Scientist: The target is a DUF4878 domain-containing protein from an unclassified Prevotella, possibly just one domain of it: MFVMAACSGGNTPGGVAEKAVKCMKDKDYKGYVDLVDITETGEHSEAEMRSELTMLLSEKASKDIEKDGEIESYKILSEEISEDGAHAVVKMQIAYSKGNTDTEEIKLVKTDAGDWMLDMGK

The starting binder is a nanobody, numbered sequentially along its chain: QVQLVETGGGSVQAGDSLTLSCAASERTSDIFRMGWYRQVPGKEREPVAALLWRSGSTNYADSVEGRFTISRDNAKNTMYLRMSSLKPEDTAVYYCAAIPPLRAAGFYDYWGQGTQVTVSS

Co-folded model of the target and the binder:
């Protein structure tokens, strides 16, 4: 059994955003969902929400790959942390194998435990 | 870009029923979660009902369980809130919201403009 290397970038908004894009590139949807701040807003359980999101991402990625190709490369354009230190926006440039290039603004939140995670909104 | 439009609000009497609709401007096959929220002036917006779009799983706030039903019509990209046995305390502005994931990473957070529901005793 080998010890899996921790993803680079550590516990920073940019590091988590890069980890998330790498998970999607590698088709590691469970790994992606582990980076999402799943809060029990309303009354769906965390396990149910994680399962729903994992299945959605797998199906969506399949359609996205047919349309635009695979995620080929990505880089951080900017990282902005809010004045309260608990919210961030990372702007990333994403290139796809069929030639498209997009910019995405990825929102992150710092949890009570001090971890930066993807912010799914409310 | 997704735009959400609520309709169906209005003034009714206690005990009446009312159905709200939330139409999305584009296909919603990539929606993770949609829900209804409500806000009384001077109070924070609170959740009412939520739906996991893919599975159809639903949840309700305790105050509306048994009286309200959330549902969807995938073909029309529309979510509904059927409100039965309305009470004066259900008076609020009702908002729909949707959370689709982005292509590579992250989420959008879309909200409608709200629709007023007023329940007279």
């Amino acid at each position: 059994m080998f010890v899996m290397a921790a993803c680079s970038g550590g516990n920073t908004p940019g590091g988590v955003a890069e980890k998330a894009v790498k998970c999607m590139k590698d088709k590691d949807y469970k790994g992606y969902v582990d980076l999402v701040d799943i809060t029990e807003t309303g009354e769906h359980s965390e396990a149910e929400m994680r399962s729903e999101l994992t299945m959605l991402l797998s199906e969506k990625a399949s359609k996205d790959i047919e349309k635009d190709g695979e995620i080929e490369s990505y880089k951080i354009l900017s990282e902005e942390i809010s004045e309260d230190g608990a919210h961030a926006v990372v702007k990333m440039q994403i290139a796809y194998s069929k030639g498209n290039t997009d910019t995405e603004e990825i929102k992150l939140v710092k949890t009570d435990a001090g971890d930066w995670m993807l912010d799914m909104g409310k | 870009q997704v735009q959400l439009v609520e309709t169906g609000g209005g003034s009714v009497q206690a005990g009446d029923s009312l159905t709200l609709s939330c139409a999305a401007s584009e296909r919603t096959s990539d929606i993770f979660r949609m829900g209804w929220y409500r806000q009384v002036p001077g109070k924070e917006r609170e959740p009412v009902a939520a739906l996991l779009w893919r599975s159809g799983s639903t949840n309700y706030a305790d105050s509306v369980e048994g009286r309200f039903t959330i549902s969807r019509d995938n073909a029309k990209n529309t979510m509904y809130l059927r409100m039965s046995s309305l009470k004066p305390e259900d008076t609020a502005v009702y908002y729909c919201a949707a959370i689709p994931p982005l292509r590579a990473a992250g989420f959008y957070d879309y909200w409608g403009q709200g629709t007023q529901v007023t329940v007279s005793s």

Where does it sit?

Colleague: Its CDR1 and CDR2 loops meet the target's helical stretch from Glu48 to Lys60, while CDR3 reaches across to the strand residues Ile94, Glu104 and Ile106. Every structure and change in binding here is a prediction, not a measurement.

Scientist: Do threonines in place of the binder's Phe32 and Asp109 make it bind better?

Colleague: No, predicted binding is far worse, with no reliable pose. Phe32, in CDR1, rests against the target's Met49, Glu52, Leu53 and Met120, while Asp109 only grazes the target. Losing the large nonpolar ring is the likelier cause, though the replacements come together.

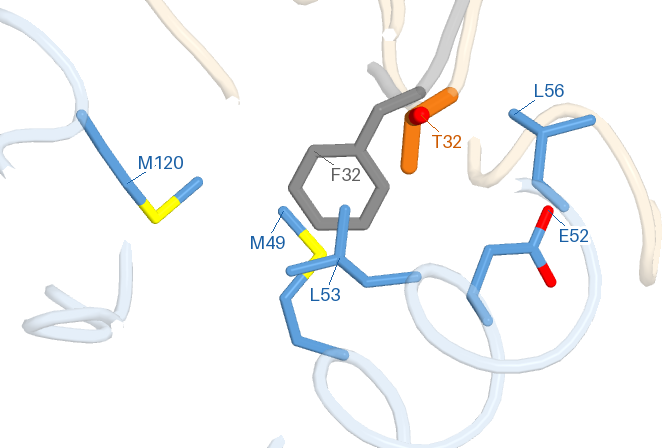
Threonine in place of Phe32 near the target's Met49, Leu53 and Met120, with the old side chain gray, the new one orange and target residues blue. Here and below, any dashes link polar atoms that lie close in one sampled model; a bond that most other predictions lack is treated as absent in the text.

Scientist: Does lysine in place of Phe107, in CDR3, reduce binding?

Colleague: Yes, it is predicted to. The phenylalanine covers the target's Val36, Leu53 and Met120, a greasy patch that probably suits a charge poorly. Lysine finds no lasting contact, and the binder shifts.

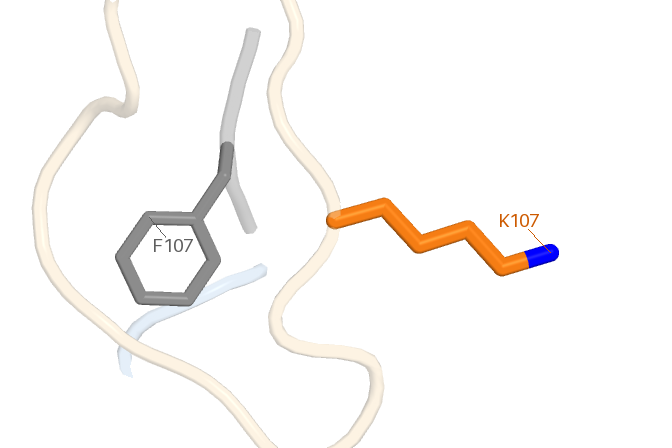
Lysine in place of Phe107, with no target residue close enough to draw.

Scientist: Does arginine in place of Phe32 raise, lower or preserve binding?

Colleague: It lowers predicted binding sharply, leaving no credible pose. Arginine is large too, but presumably brings an unwelcome charge among the target's methionines and Leu53.

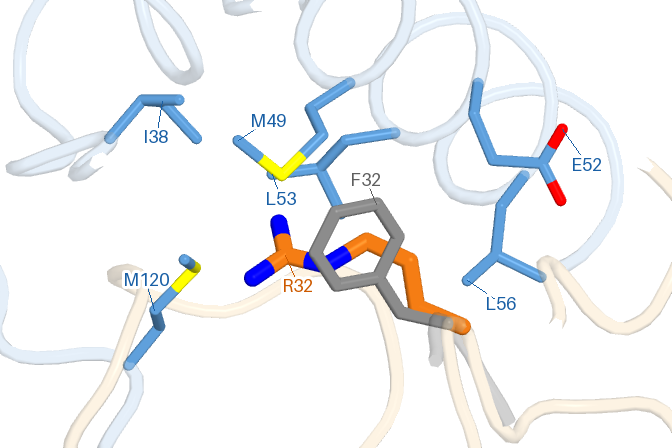
Arginine in place of Phe32, overlaid on the earlier pose near the target's Met49, Leu53 and Met120.

Scientist: Is a mutant with histidine in place of Arg33, asparagine in place of Arg54 and tyrosine in place of Ala105 a downgrade from the incumbent, our best design so far?

Colleague: Yes, a large predicted downgrade, with no dependable pose. Arg33 hydrogen-bonds to the target's Thr41, Arg54 forms a salt bridge with its Glu59, and Ala105 nestles against its Ala20, Val21 and Ile106. Any of the three replacements could be responsible.

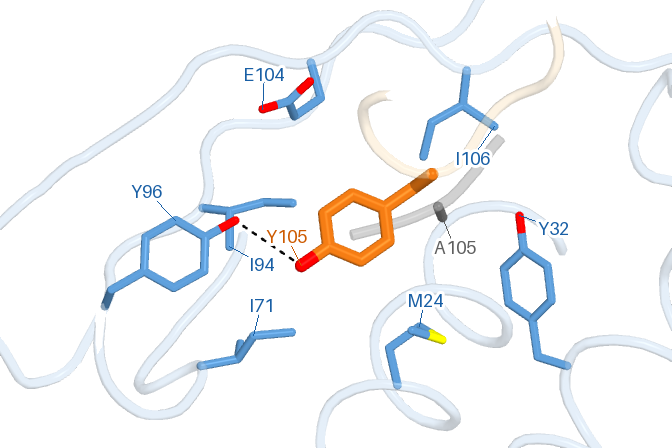
Tyrosine in place of Ala105 near the target's Met24, Ile94 and Ile106.

Scientist: Tell me what aspartate in place of Ser55, threonine in place of Ser57 and leucine in place of Ile99 do to affinity.

Colleague: Predicted affinity falls steeply, and the pose becomes uncertain. These CDR2 serines hydrogen-bond to the target's Glu52 and Glu48 respectively, while Ile99 hardly reaches the target. Aspartate may repel Glu52, but its effect isn't isolated.

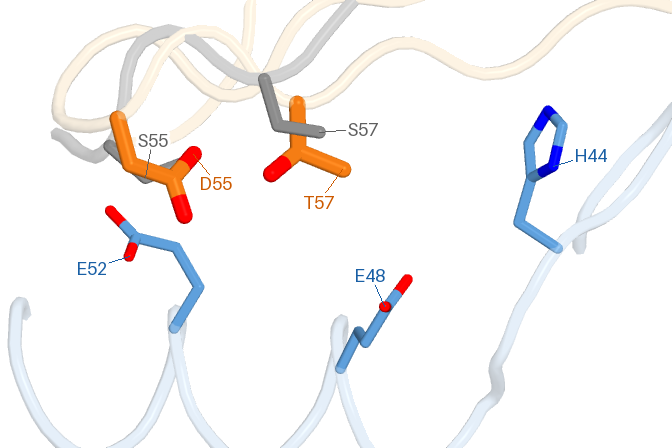
Aspartate and threonine in place of Ser55 and Ser57, beside the target's His44, Glu48 and Glu52.

Scientist: If histidine in place of Tyr108 were the only difference, would binding stay the same?

Colleague: No, it is predicted to increase, and this mutant becomes the incumbent. Neither side chain at this CDR3 position stays in contact with the target. The binder's Arg103 gains a salt bridge to the target's Asp68, so the effect may be indirect.

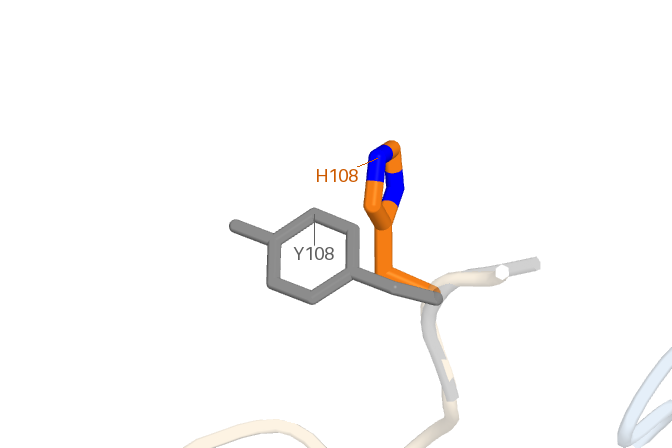
Histidine in place of Tyr108, with no target residue close enough to draw.

Scientist: Do isoleucine in place of Leu52 and arginine in place of Asp109 improve binding?

Colleague: No, predicted binding stays about the same, so neither is kept. Isoleucine retains the target's His44, Met49 and Glu52 but loses Glu48. Position 109 trades the incumbent's salt bridge with the target's Lys107 for a hydrogen bond to the backbone of Lys122. Gains and losses may cancel.

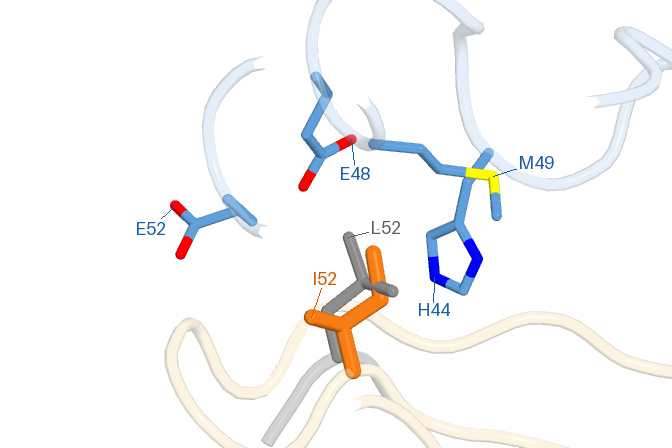
Isoleucine in place of Leu52 among the target's His44, Glu48, Met49 and Glu52.

Scientist: Do proline in place of Ile31, valine in place of Leu51 and alanine in place of Ser57 reduce binding?

Colleague: Yes, the prediction is weaker binding. Positions 31 and 51 only brush the target, before and after. Alanine keeps the backbone hydrogen bond to the target's His44 but has no hydroxyl for Glu48, which plausibly contributes.

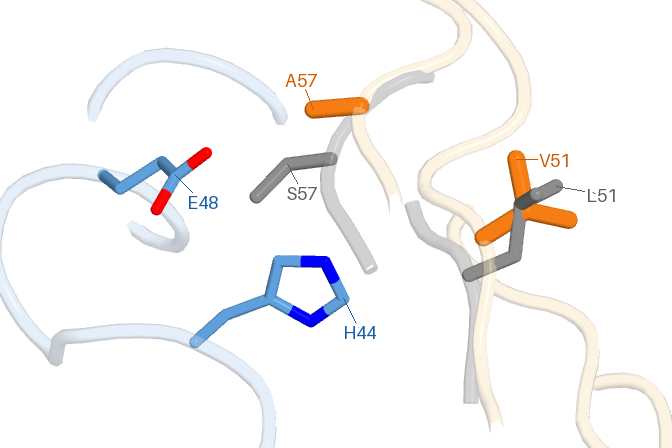
Alanine in place of Ser57 and valine in place of Leu51, near the target's His44 and Glu48.

Scientist: Do tyrosine in place of Phe32 and threonine in place of Arg54 raise, lower or preserve binding?

Colleague: They lower predicted binding greatly, and no convincing pose emerges. Threonine cannot form arginine's salt bridge to the target's Glu59, and tyrosine's hydroxyl may fit badly where the plain ring sits. The two effects can't be separated.

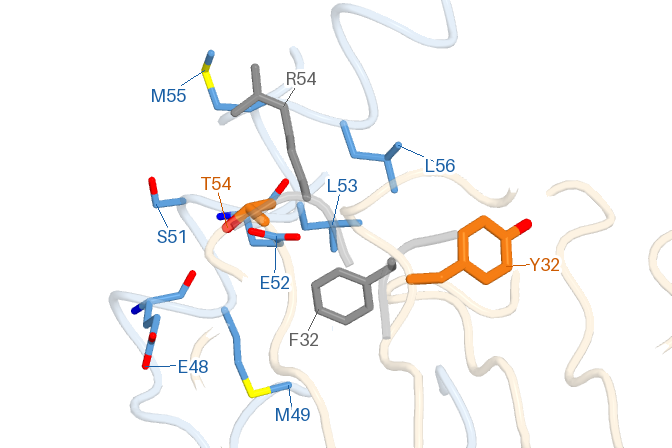
Tyrosine in place of Phe32 and threonine in place of Arg54, overlaid on the earlier pose near the target's Met49, Glu52 and Met55.

Scientist: Is a mutant with tyrosine in place of Ser55, glutamate in place of Ser57 and glycine in place of Phe107 a downgrade?

Colleague: Yes, a severe one in the predictions, without a trustworthy pose. It removes the ring from the target's Val36 patch and puts bulk and negative charge where small serines bond to the target's glutamates. Each could hurt.

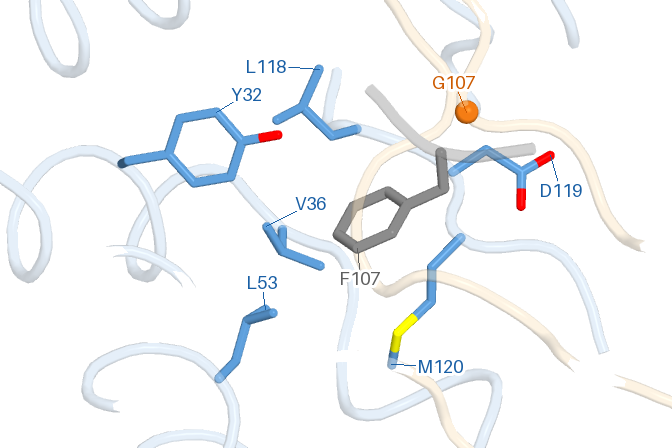
Glycine in place of Phe107, overlaid on the earlier pose near the target's Val36, Leu53 and Met120.

Scientist: What do threonine in place of Leu51 and tyrosine in place of Ala105 do to affinity?

Colleague: They lower the computed affinity a great deal. Position 51 remains peripheral. Tyrosine reaches the target's Ile71 and Ile94 but gives up alanine's contacts, including a backbone hydrogen bond to the target's Glu104. The binder's Arg103 loses its bond there too. The ring probably displaces the loop, though threonine may contribute.

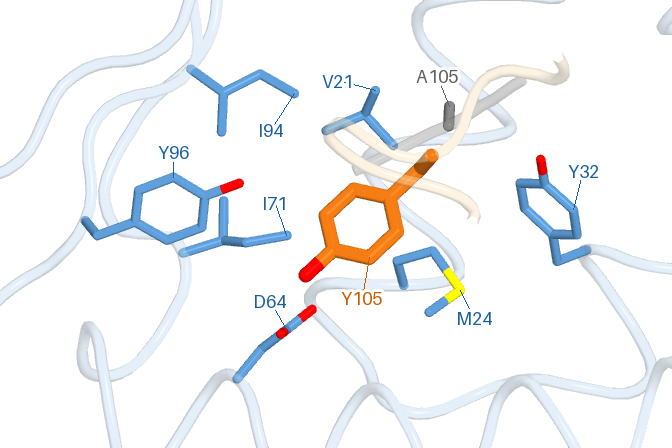
Tyrosine in place of Ala105 near the target's Val21, Ile71 and Ile94.

Scientist: With tryptophan in place of Phe32 and glutamate in place of Asp109, would binding match the incumbent's?

Colleague: No, it is predicted to increase, and both carry forward. Tryptophan keeps phenylalanine's contacts, adds the target's Ile38 and hydrogen-bonds to the backbone of Met49. Glutamate gives up the salt bridge to the target's Lys107, lying against Gly121 and Lys122 and bonding to the latter's backbone. Either or both may help.

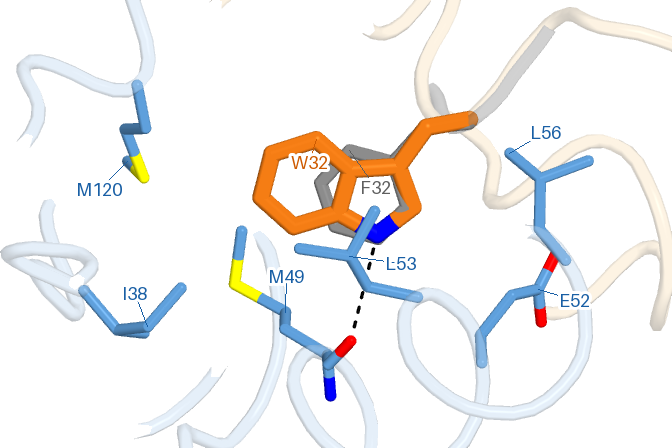
Tryptophan in place of Phe32 among the target's Ile38, Met49, Leu53 and Met120.

Scientist: Do threonine in place of Asp30 and aspartate in place of Glu109 improve binding?

Colleague: No, modelled binding is much worse, with no reliable pose. Asp30, in CDR1, lies against the target's Lys60, and threonine removes a complementary charge. Aspartate may fall short of the target's Lys122, but earlier incumbents tolerate it, so the cause is unclear.

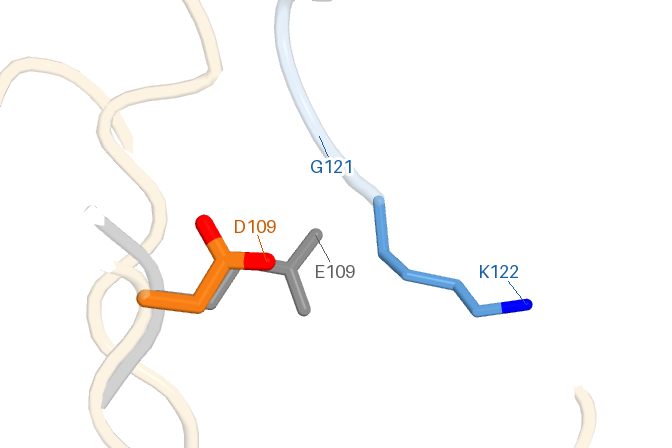
Aspartate in place of Glu109, overlaid on the earlier pose near the target's Gly121 and Lys122.

Scientist: Does histidine in place of Arg33 reduce binding?

Colleague: Yes, drastically in the prediction, and the pose is no longer credible. In the incumbent, this CDR1 arginine forms a salt bridge with the target's Glu43, touches Met49 and hydrogen-bonds to the backbone of Met120 and Lys122. Histidine, shorter and mostly neutral, probably cannot do the same.

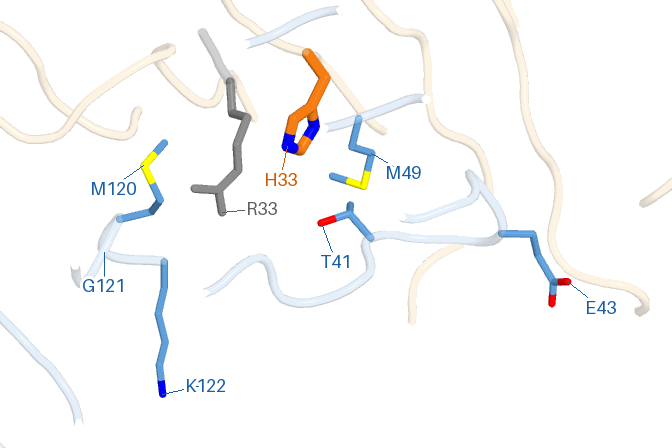
Histidine in place of Arg33 near the target's Glu43, Met49 and Met120.

Scientist: Do phenylalanine in place of Ile31, proline in place of Thr58 and arginine in place of Pro100 raise, lower or preserve binding?

Colleague: They raise predicted binding, and all are kept. Positions 31 and 58 only skim the target and 100 makes no lasting contact, before or after, so their own contacts don't explain it. Elsewhere, the binder's Arg54 gains packing against the target's Met55 and Glu59, while Arg33 loses the target's Met120.

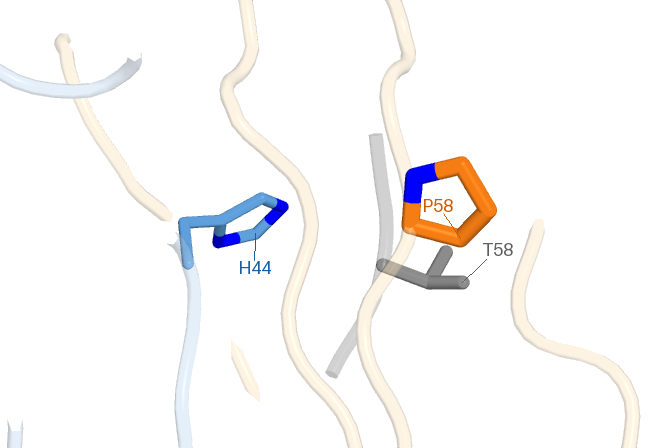
Proline in place of Thr58 near the target's His44.

Scientist: Which design is best overall?

Colleague: That last mutant, with Phe31, Trp32, Pro58, Arg100, His108 and Glu109. Its interface is confidently modelled, and it is predicted to bind far better than the start: QVQLVETGGGSVQAGDSLTLSCAASERTSDFWRMGWYRQVPGKEREPVAALLWRSGSPNYADSVEGRFTISRDNAKNTMYLRMSSLKPEDTAVYYCAAIRPLRAAGFHEYWGQGTQVTVSS

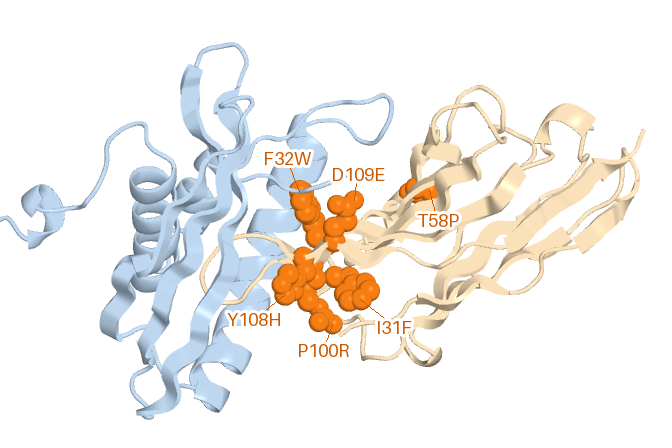
The final complex, with the target pale blue, the binder pale orange and side chains that differ from the start as orange spheres.

Scientist: So what does this target want from a binder?

Colleague: The predictions favor large hydrophobic rings at binder positions 32 and 107, tryptophan and phenylalanine here, covering the target's patch around Leu53 and Met120. They disfavor a positive charge at either, and favor keeping Arg33, facing the target's Glu43, over histidine.

With less certainty, since these positions change only alongside others, they favor Arg54 facing the target's Glu59, small serines at 55 and 57 for its Glu52 and Glu48, Asp30 retained, and Glu109 paired with Trp32. They also favor a small residue at 105, where the CDR3 backbone bonds to the target's Glu104. Bulk at 105, and bulk or negative charge at the two serines, look best avoided.